# A nanobody at the surface of gp16

The target was the head completion protein gp16, from an unclassified Caudoviricetes virus: MYEEFPDVITFQSYVEQSNGEGGKTYKWVDEFTAAAHVQPISQEEYYKAQQLQTPIGYNIYTPYDDRIDKKMRVIYRGKIVTFIGDPVDLSGLQEITRIKGKEDGAYVG

The starting binder was this nanobody: EVQLVESGGGLVQPGGSLRLSCAASGRTDNIDSLGWYRQAPGKGRELVAGIVVILGYPGYADSVKGRFTISRDNAKNTLYLQMNSLRPEDTAVYYCAFDILDLSSGDFPNEYYWGQGTLVTVSS

This is the structural model for those sequences.
Amino acid sequence: MYEEFPDVITFQSYVEQSNGEGGKTYKWVDEFTAAAHVQPISQEEYYKAQQLQTPIGYNIYTPYDDRIDKKMRVIYRGKIVTFIGDPVDLSGLQEITRIKGKEDGAYVG
Amino acid sequence: EVQLVESGGGLVQPGGSLRLSCAASGRTDNIDSLGWYRQAPGKGRELVAGIVVILGYPGYADSVKGRFTISRDNAKNTLYLQMNSLRPEDTAVYYCAFDILDLSSGDFPNEYYWGQGTLVTVSS
């Protein structure tokens, strides 16, 4: 039950890109990686979510980092995970951030 | 449907010790975190010590590190705060709180439960 941070996640931001030709494009770019504990809700909850047409959920625990913003997204094991609400300083002691997220497709890079 | 009852507060001299207890009853599955908070007269409520369950080790506010120890007895469903080397500035109402994940909602929100508080007075 109790574990350190065995997973690795990448936080991405959606930023304007210059292509050198005067056009505007926007891309998700890597901001930083972090150690994390990524806990899916459960396989049973996954099937219930599919029947109710809701995305599957994750609780993500990672060392406190005030750069984390709900406008970012998380890449975890080739999956895109988007935030449900703001990240939370779980203890209030600036030790652990809890992120609630929903799976939002595969990440192709 | 979770009820928390604190006990162990009282009057103590500076340098003394107290041990607070928080007995939990009801549905305590899926606890995400649990901790002790305090509120001094005229101040806001602040976290004193907490346990993030997935980590398994406690965290402390700087003002109490080395003096206070939080611990949990899972068999008795009880949270403790051992307070040593007490100072007058530790005077406050102390509350326990449990942060419990609700899996019945599609957004799986966390619900916070609070006890009624127990008064600790540190006075010479």
């Amino acid at each position: 039950m109790y574990e350190e941070f065995p997973d690795v996640i990448t936080f991405q931001s959606y930023v304007e890109q210059s292509n050198g030709e005067g056009g505007k494009t926007y891309k998700w770019v890597d901001e930083f990686t972090a150690a994390a504990h990524v806990q899916p809700i459960s396989q049973e909850e996954y099937y219930k979510a599919q029947q109710l047409q809701t995305p599957i959920g994750y609780n993500i625990y990672t060392p406190y980092d005030d750069r984390i913003d709900k406008k970012m997204r998380v890449i975890y094991r080739g999956k895109i995970v988007t935030f449900i609400g703001d990240p939370v300083d779980l203890s209030g002691l600036q030790e652990i951030t809890r992120i609630k997220g929903k799976e939002d497709g595969a990440y192709v890079g | 449907e979770v009820q928390l009852v604190e006990s162990g507060g009282g009057l103590v001299q500076p340098g003394g010790s107290l041990r607070l207890s928080c007995a939990a009853s009801g549905r305590t599955d899926n606890i995400d975190s649990l901790g002790w908070y305090r509120q001094a007269p005229g101040k806001g409520r602040e976290l004193v010590a907490g346990i993030v369950v997935i980590l398994g080790y406690p965290g402390y506010a700087d003002s109490v590190k080395g003096r206070f120890t939080i611990s949990r007895d899972n068999a008795k469903n009880t949270l403790y705060l051992q307070m040593n080397s007490l100072r007058p500035e530790d005077t406050a109402v102390y509350y326990c709180a449990f942060d419990i994940l609700d899996l019945s909602s599609g957004d799986f929100p966390n619900e916070y439960y609070w006890g009624q508080g127990t008064l600790v007075t540190v006075s010479s």

The site lay across several strands of the target, where the basic Arg98 and Lys100 sat near Tyr61, Ile41 and Ile84, with loops and a helix alongside. All structures and binding outcomes here were computed, and none was measured. Substitutions were always in the binder, and numbering runs sequentially along each chain, with no antibody scheme.

## The basic patch and its neighbors

We began with D99K, in CDR3, where the aspartate formed a salt bridge with the target's Arg98. Of the two, the starting design was by far the better predicted binder. The variant had no reliable pose, but a lysine facing an arginine would probably turn attraction into repulsion.

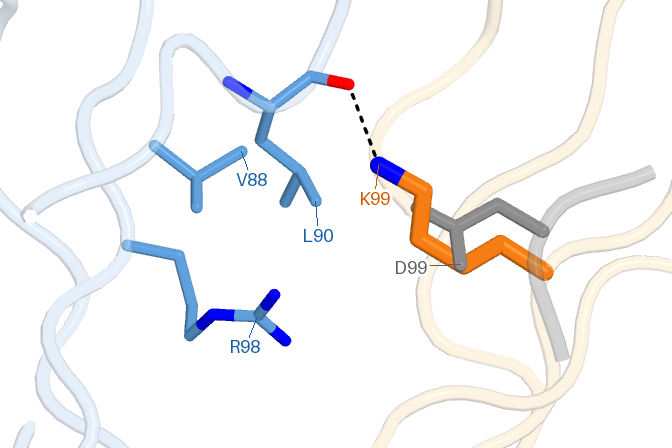
D99K near the target's Val88, Leu90 and Arg98, with the old side chain gray, the new one orange and target residues blue. Throughout, dashed lines are the polar contacts of just the one model drawn; the description keeps to bonds found in a majority of the models.

When it came to D99W, replacing the same salt-bridging aspartate, predicted binding got much worse. Again no trustworthy pose emerged. Tryptophan is uncharged, so the loss of the acid, common to both variants, may have mattered in itself.

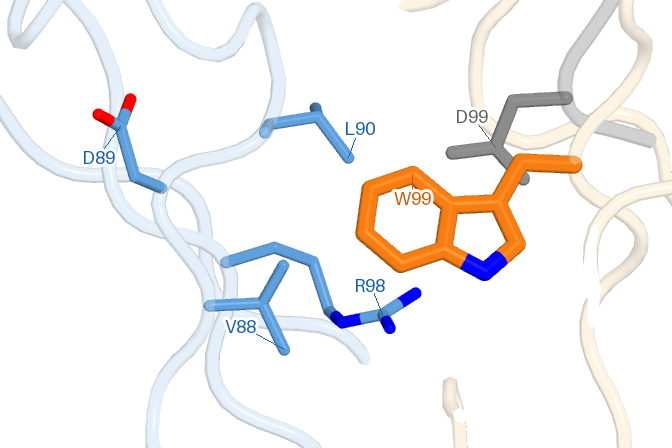
D99W near the target's Val88, Asp89, Leu90 and Arg98.

N110E changed a CDR3 asparagine that hydrogen-bonded to the target's Arg98 and Lys100. Placed in the starting design, it shifted predicted binding unfavorably, and the pose became uncertain. The charge looked suitable, so perhaps glutamate was too long.

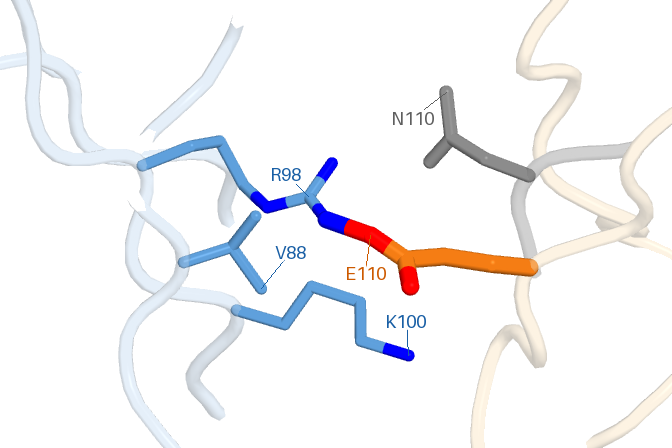
N110E near the target's Val88, Arg98 and Lys100.

Next came I54L with Y112R. Ile54, in CDR2, rested against the target's His37 and Tyr61, while Tyr112 only grazed its Arg98. The computed result was a loss relative to the starting design. With no dependable pose, either the altered branching or the added positive charge could have been responsible.

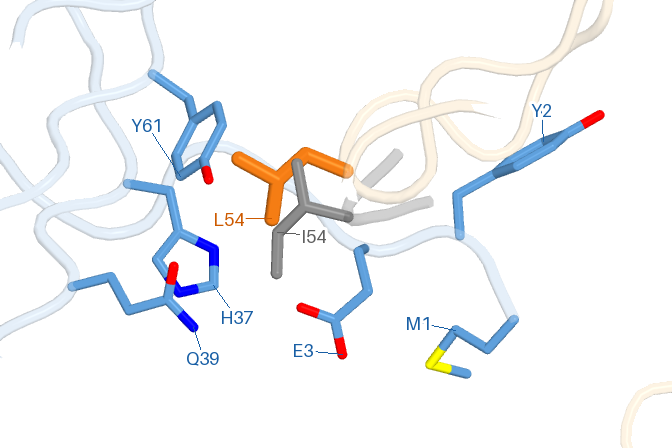
I54L with the target's His37, Gln39, Tyr61 and first three residues.

## The helix edge and the strands

G106P replaced a CDR3 glycine that had no steady contact with the target. The binder's predicted hold tightened, and this became the best design so far. Proline packed against the target's Tyr46, and binder residues 103, 105 and 107 gained backbone hydrogen bonds to its Gln43, although Leu103 left the target's Ile41. Proline restricts the backbone and may have steadied the loop in a favorable shape.

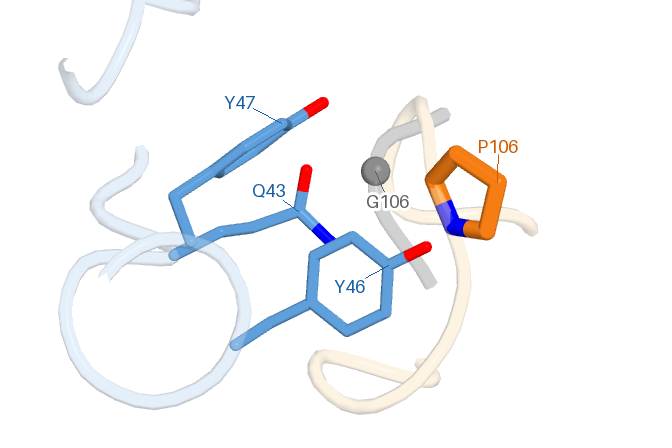
G106P with the target's Gln43, Tyr46 and Tyr47.

Then we had Y57R with F108W. Tyr57 lay against the target's Glu4, and Phe108 sat among its Ile41, Gln43, Gly57, Tyr58, Ile84 and Lys100. The pair came out ahead in the prediction and was kept. Arginine formed a salt bridge with Glu4. Tryptophan preserved most of the packing and hydrogen-bonded to the target's Asn59, which phenylalanine's ring cannot do. Either could explain the gain.

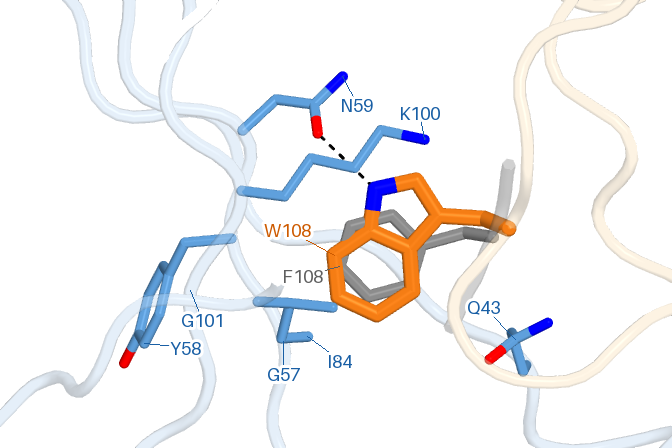
F108W among the target's Gln43, Gly57, Tyr58, Asn59, Ile84, Lys100 and Gly101.

The following variant combined V52I, G59S and P109E. Val52 contacted the target's Tyr61, Leu90 and Ile96; Gly59 brushed its Leu93 and Glu95, and Pro109 its Lys100. Between this variant and the best design so far, the prediction favored the latter. The new side chains made much the same contacts, while the binder's Ser33 lost the target's Leu90 and its Leu101 gained Ile41. These shifts offered no clear explanation.

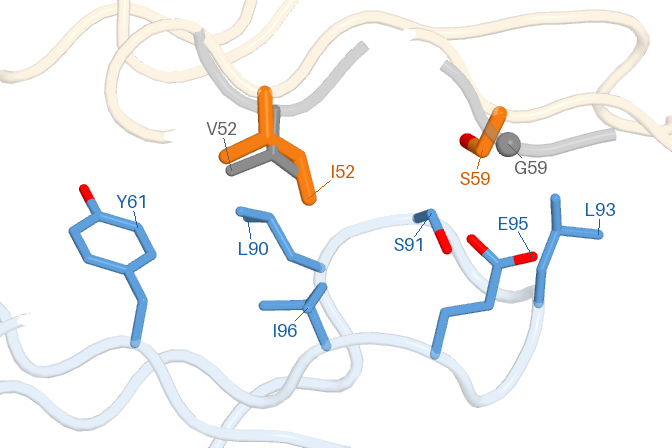
V52I and G59S with the target's Tyr61, Leu90, Ser91, Leu93, Glu95 and Ile96.

S105L and N110D came together. Ser105 made a backbone hydrogen bond to the target's Gln43, and Asn110 still bonded to its Arg98 and Lys100. Predicted binding got better, and both were carried forward. Leucine retained the backbone bond, aspartate formed salt bridges with both basic residues, and the binder's Asp107 gained a backbone bond to Lys100. Unlike glutamate, aspartate adds charge at asparagine's length, a plausible advantage, though it was never tested alone.

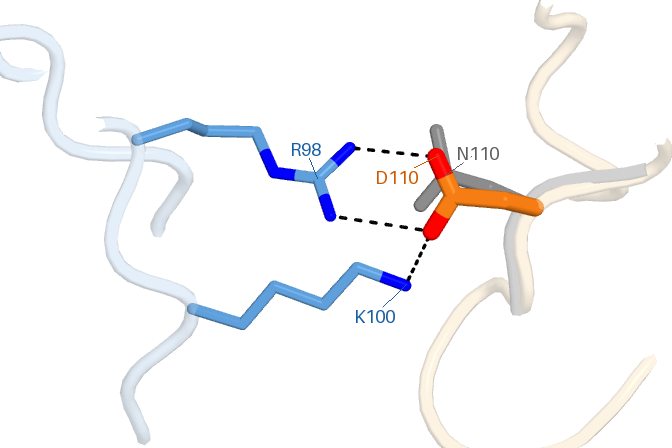
N110D with the target's Arg98 and Lys100.

## Around Leu90, Ile84 and Tyr61

S33K changed a CDR1 serine lying against the target's Leu90, and L101Q a CDR3 leucine that skimmed its Asn59 and Arg98. Together they left predicted binding about where it was, and were set aside. Lysine hydrogen-bonded to the backbone of Leu90, and glutamine to Asn59. Such bonds may only repay the cost of displacing water.

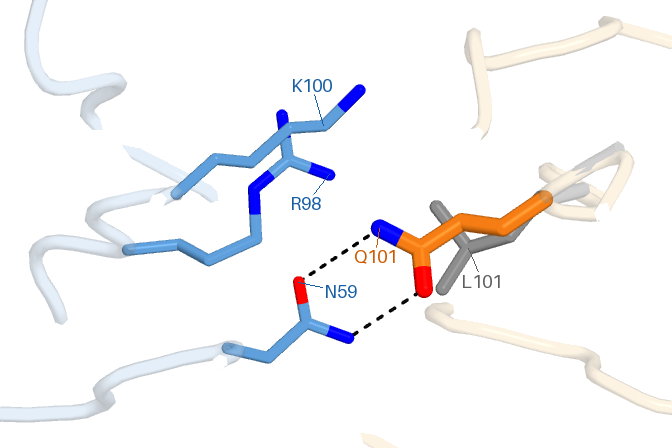
L101Q with the target's Asn59, Arg98 and Lys100.

We then examined S33K alone, replacing that serine beside the target's Leu90. The modelled result was near parity with the best design so far, which stayed. The bond to the Leu90 backbone appeared again, suggesting that the previous pair had not concealed two opposing effects.

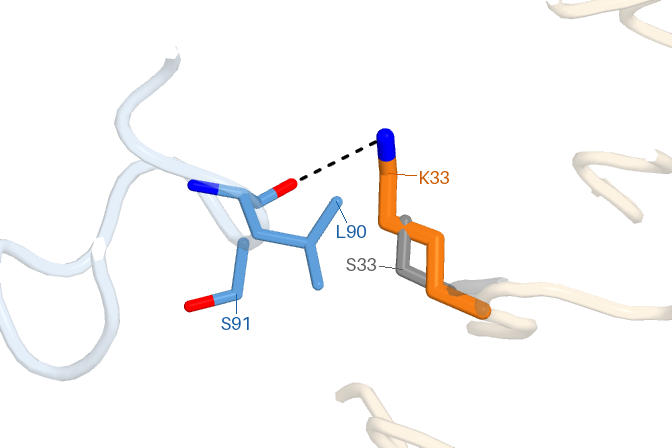
S33K with the target's Leu90 and Ser91.

D107Y removed an aspartate that formed a salt bridge with the target's Lys102, packed against its Ile84 and made backbone bonds to its Gln43 and Lys100. The predicted hold was essentially unchanged, and tyrosine was not adopted. Only the salt bridge was lost, while the binder's Arg57 gained one with the target's Glu95 and its Ile54 reached Gln39. Position 107 probably contributed largely through its backbone.

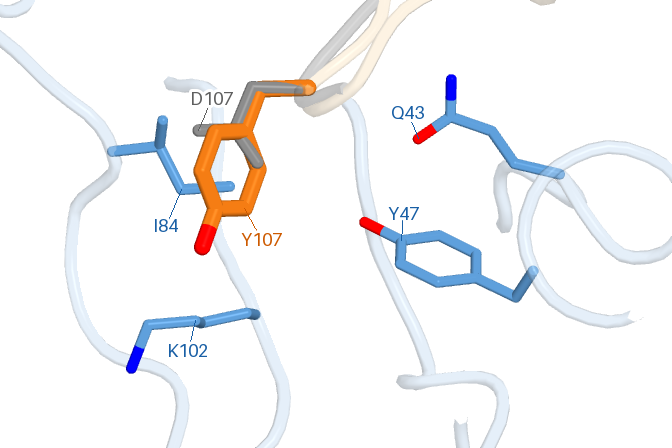
D107Y with the target's Gln43, Tyr47, Ile84 and Lys102.

D32E, R57H and P58R arrived as a group. Asp32 hydrogen-bonded to the target's Tyr61 and formed a salt bridge with its Arg98. Arg57 by now had no steady partner, and Pro58 lightly touched the target's Glu95. The variant was computed to come out ahead and became the best design so far. Glutamate kept both interactions and also reached the target's Leu90. Histidine hydrogen-bonded to Glu95 and packed against it and Ile96, while Arg58 remained peripheral. The added contacts at 32 and 57 were plausible contributors, but neither was isolated.

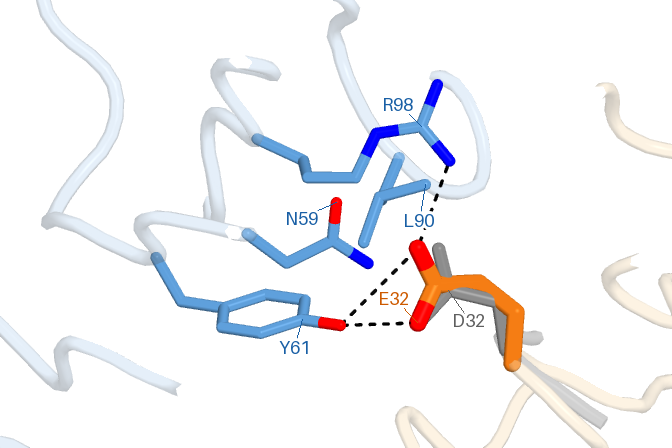
D32E with the target's Asn59, Tyr61, Leu90 and Arg98.

I54V shortened the isoleucine lying across the target's His37, Gln39 and Tyr61. Neither design was clearly the better predicted binder, so isoleucine stayed. Valine lost Gln39 but kept both rings, which presumably supplied the useful packing.

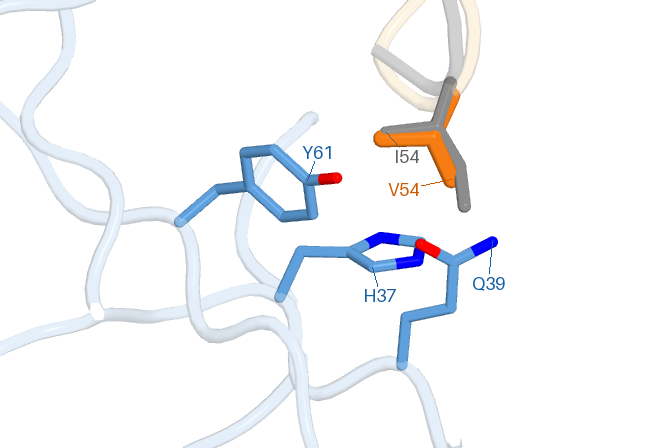
I54V with the target's His37, Gln39 and Tyr61.

## Where the three loops met the target

R58N changed the arginine at the edge of the target's Glu95, and D110Y the aspartate bridging its Arg98 and Lys100. Here predicted binding got much worse. Asn58 made no lasting contact, and the binder's His57 stopped packing against Glu95. Tyrosine hydrogen-bonded to the target's Asn59 and Arg98 and lay against both basic side chains, but supplied no charge. The lost salt bridges seemed the likelier cause.

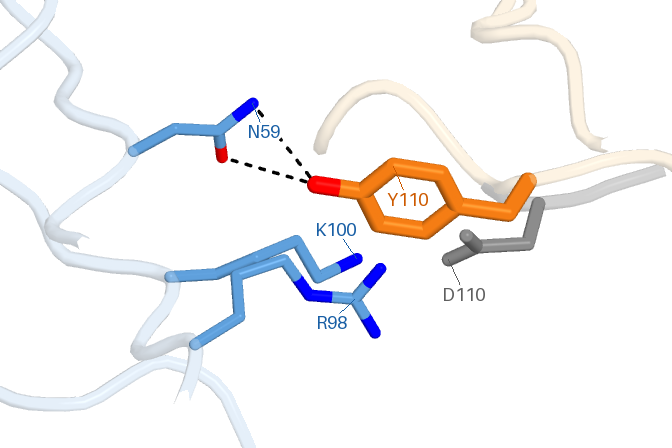
D110Y with the target's Asn59, Arg98 and Lys100.

E32L replaced the glutamate engaging the target's Tyr61, Leu90 and Arg98, and P106W the proline against its Tyr46. The pair shifted predicted binding sharply for the worse. Leucine made only glancing contacts. Tryptophan touched the target's Tyr46 and Pro55, but the binder's Asp107 lost its contacts with Ile84 and Lys100, and its Trp108 lost the bond to Asn59. The missing acid, a disturbed CDR3, or both could have been to blame.

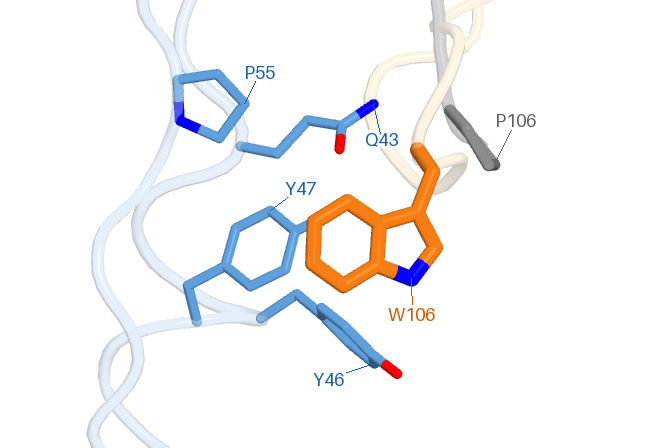
P106W with the target's Gln43, Tyr46, Tyr47 and Pro55.

We next examined I54V, R58T and L101Q together. Ile54 covered the target's His37, Gln39 and Tyr61, Arg58 grazed its Glu95, and Leu101 brushed its Asn59 and Arg98. The prediction was roughly level with the best design so far, which was retained. Valine again lost Gln39, glutamine again bonded to Asn59, and threonine stayed peripheral. Arginine thus seemed dispensable at 58, pointing further toward D110Y in the earlier loss.

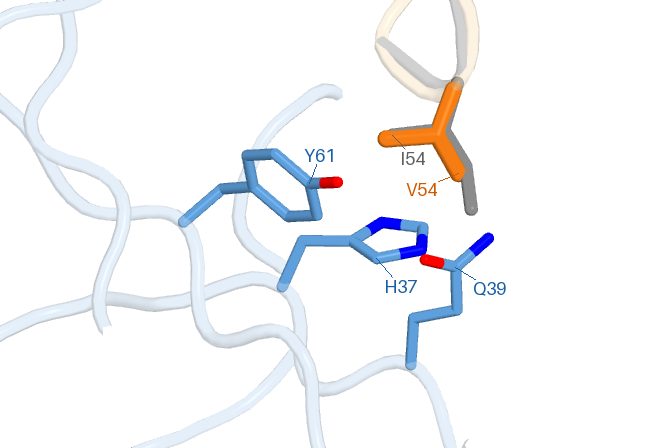
I54V with the target's His37, Gln39 and Tyr61.

V52I with I54V changed the valine against the target's Tyr61 and Leu90 and the isoleucine against its His37, Gln39 and Tyr61. The modelled hold was about the same, and neither was kept. Ile52 added the target's Ile96, Val54 gave up Gln39, and the binder's Glu32 gained a bond to Asn59. This surface apparently tolerated either β-branched side chain at both positions.

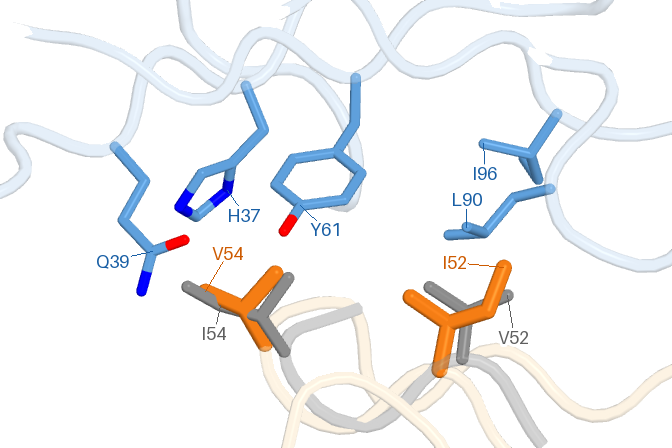
V52I and I54V with the target's His37, Gln39, Tyr61, Leu90 and Ile96.

## What the target wanted

The best design overall carried D32E, R57H, P58R, S105L, G106P, F108W and N110D: EVQLVESGGGLVQPGGSLRLSCAASGRTDNIESLGWYRQAPGKGRELVAGIVVILGHRGYADSVKGRFTISRDNAKNTLYLQMNSLRPEDTAVYYCAFDILDLSLPDWPDEYYWGQGTLVTVSS

It was predicted to bind far better than the starting design, with a confidently modelled interface.

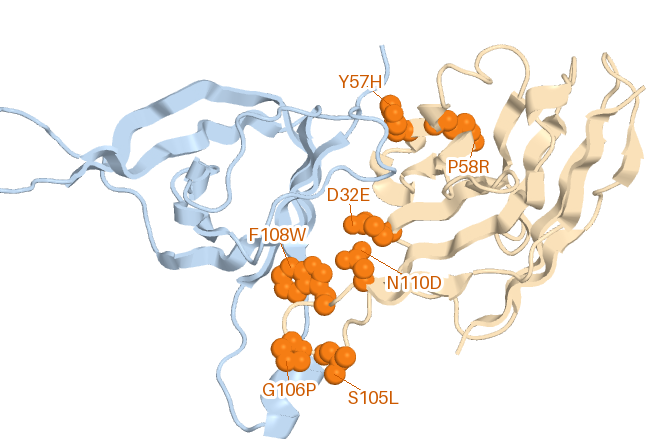
The final complex, with the target pale blue, the binder pale orange and the changed side chains as orange spheres.

Above all, the predictions favored acids around the target's Arg98 and Lys100: aspartate at binder positions 99 and 110, and glutamate or aspartate at 32. In CDR3 they favored proline at 106 against the target's Tyr46, backbone bonds to its Gln43, and a large aromatic at 108 against its Ile41 and Ile84. In CDR2, valine or isoleucine at 52 and 54, with Leu55, suited the surface around the target's Tyr61, and histidine at 57 suited its Glu95.

Binder positions 33, 58, 101 and 107 appeared tolerant, and extra hydrogen bonds from 33 or 101 brought no predicted gain. The predictions argued against lysine or tryptophan at 99 and glutamate at 110. Less certainly, since these came paired with other substitutions, they also argued against tyrosine at 110, leucine at 32 and tryptophan at 106.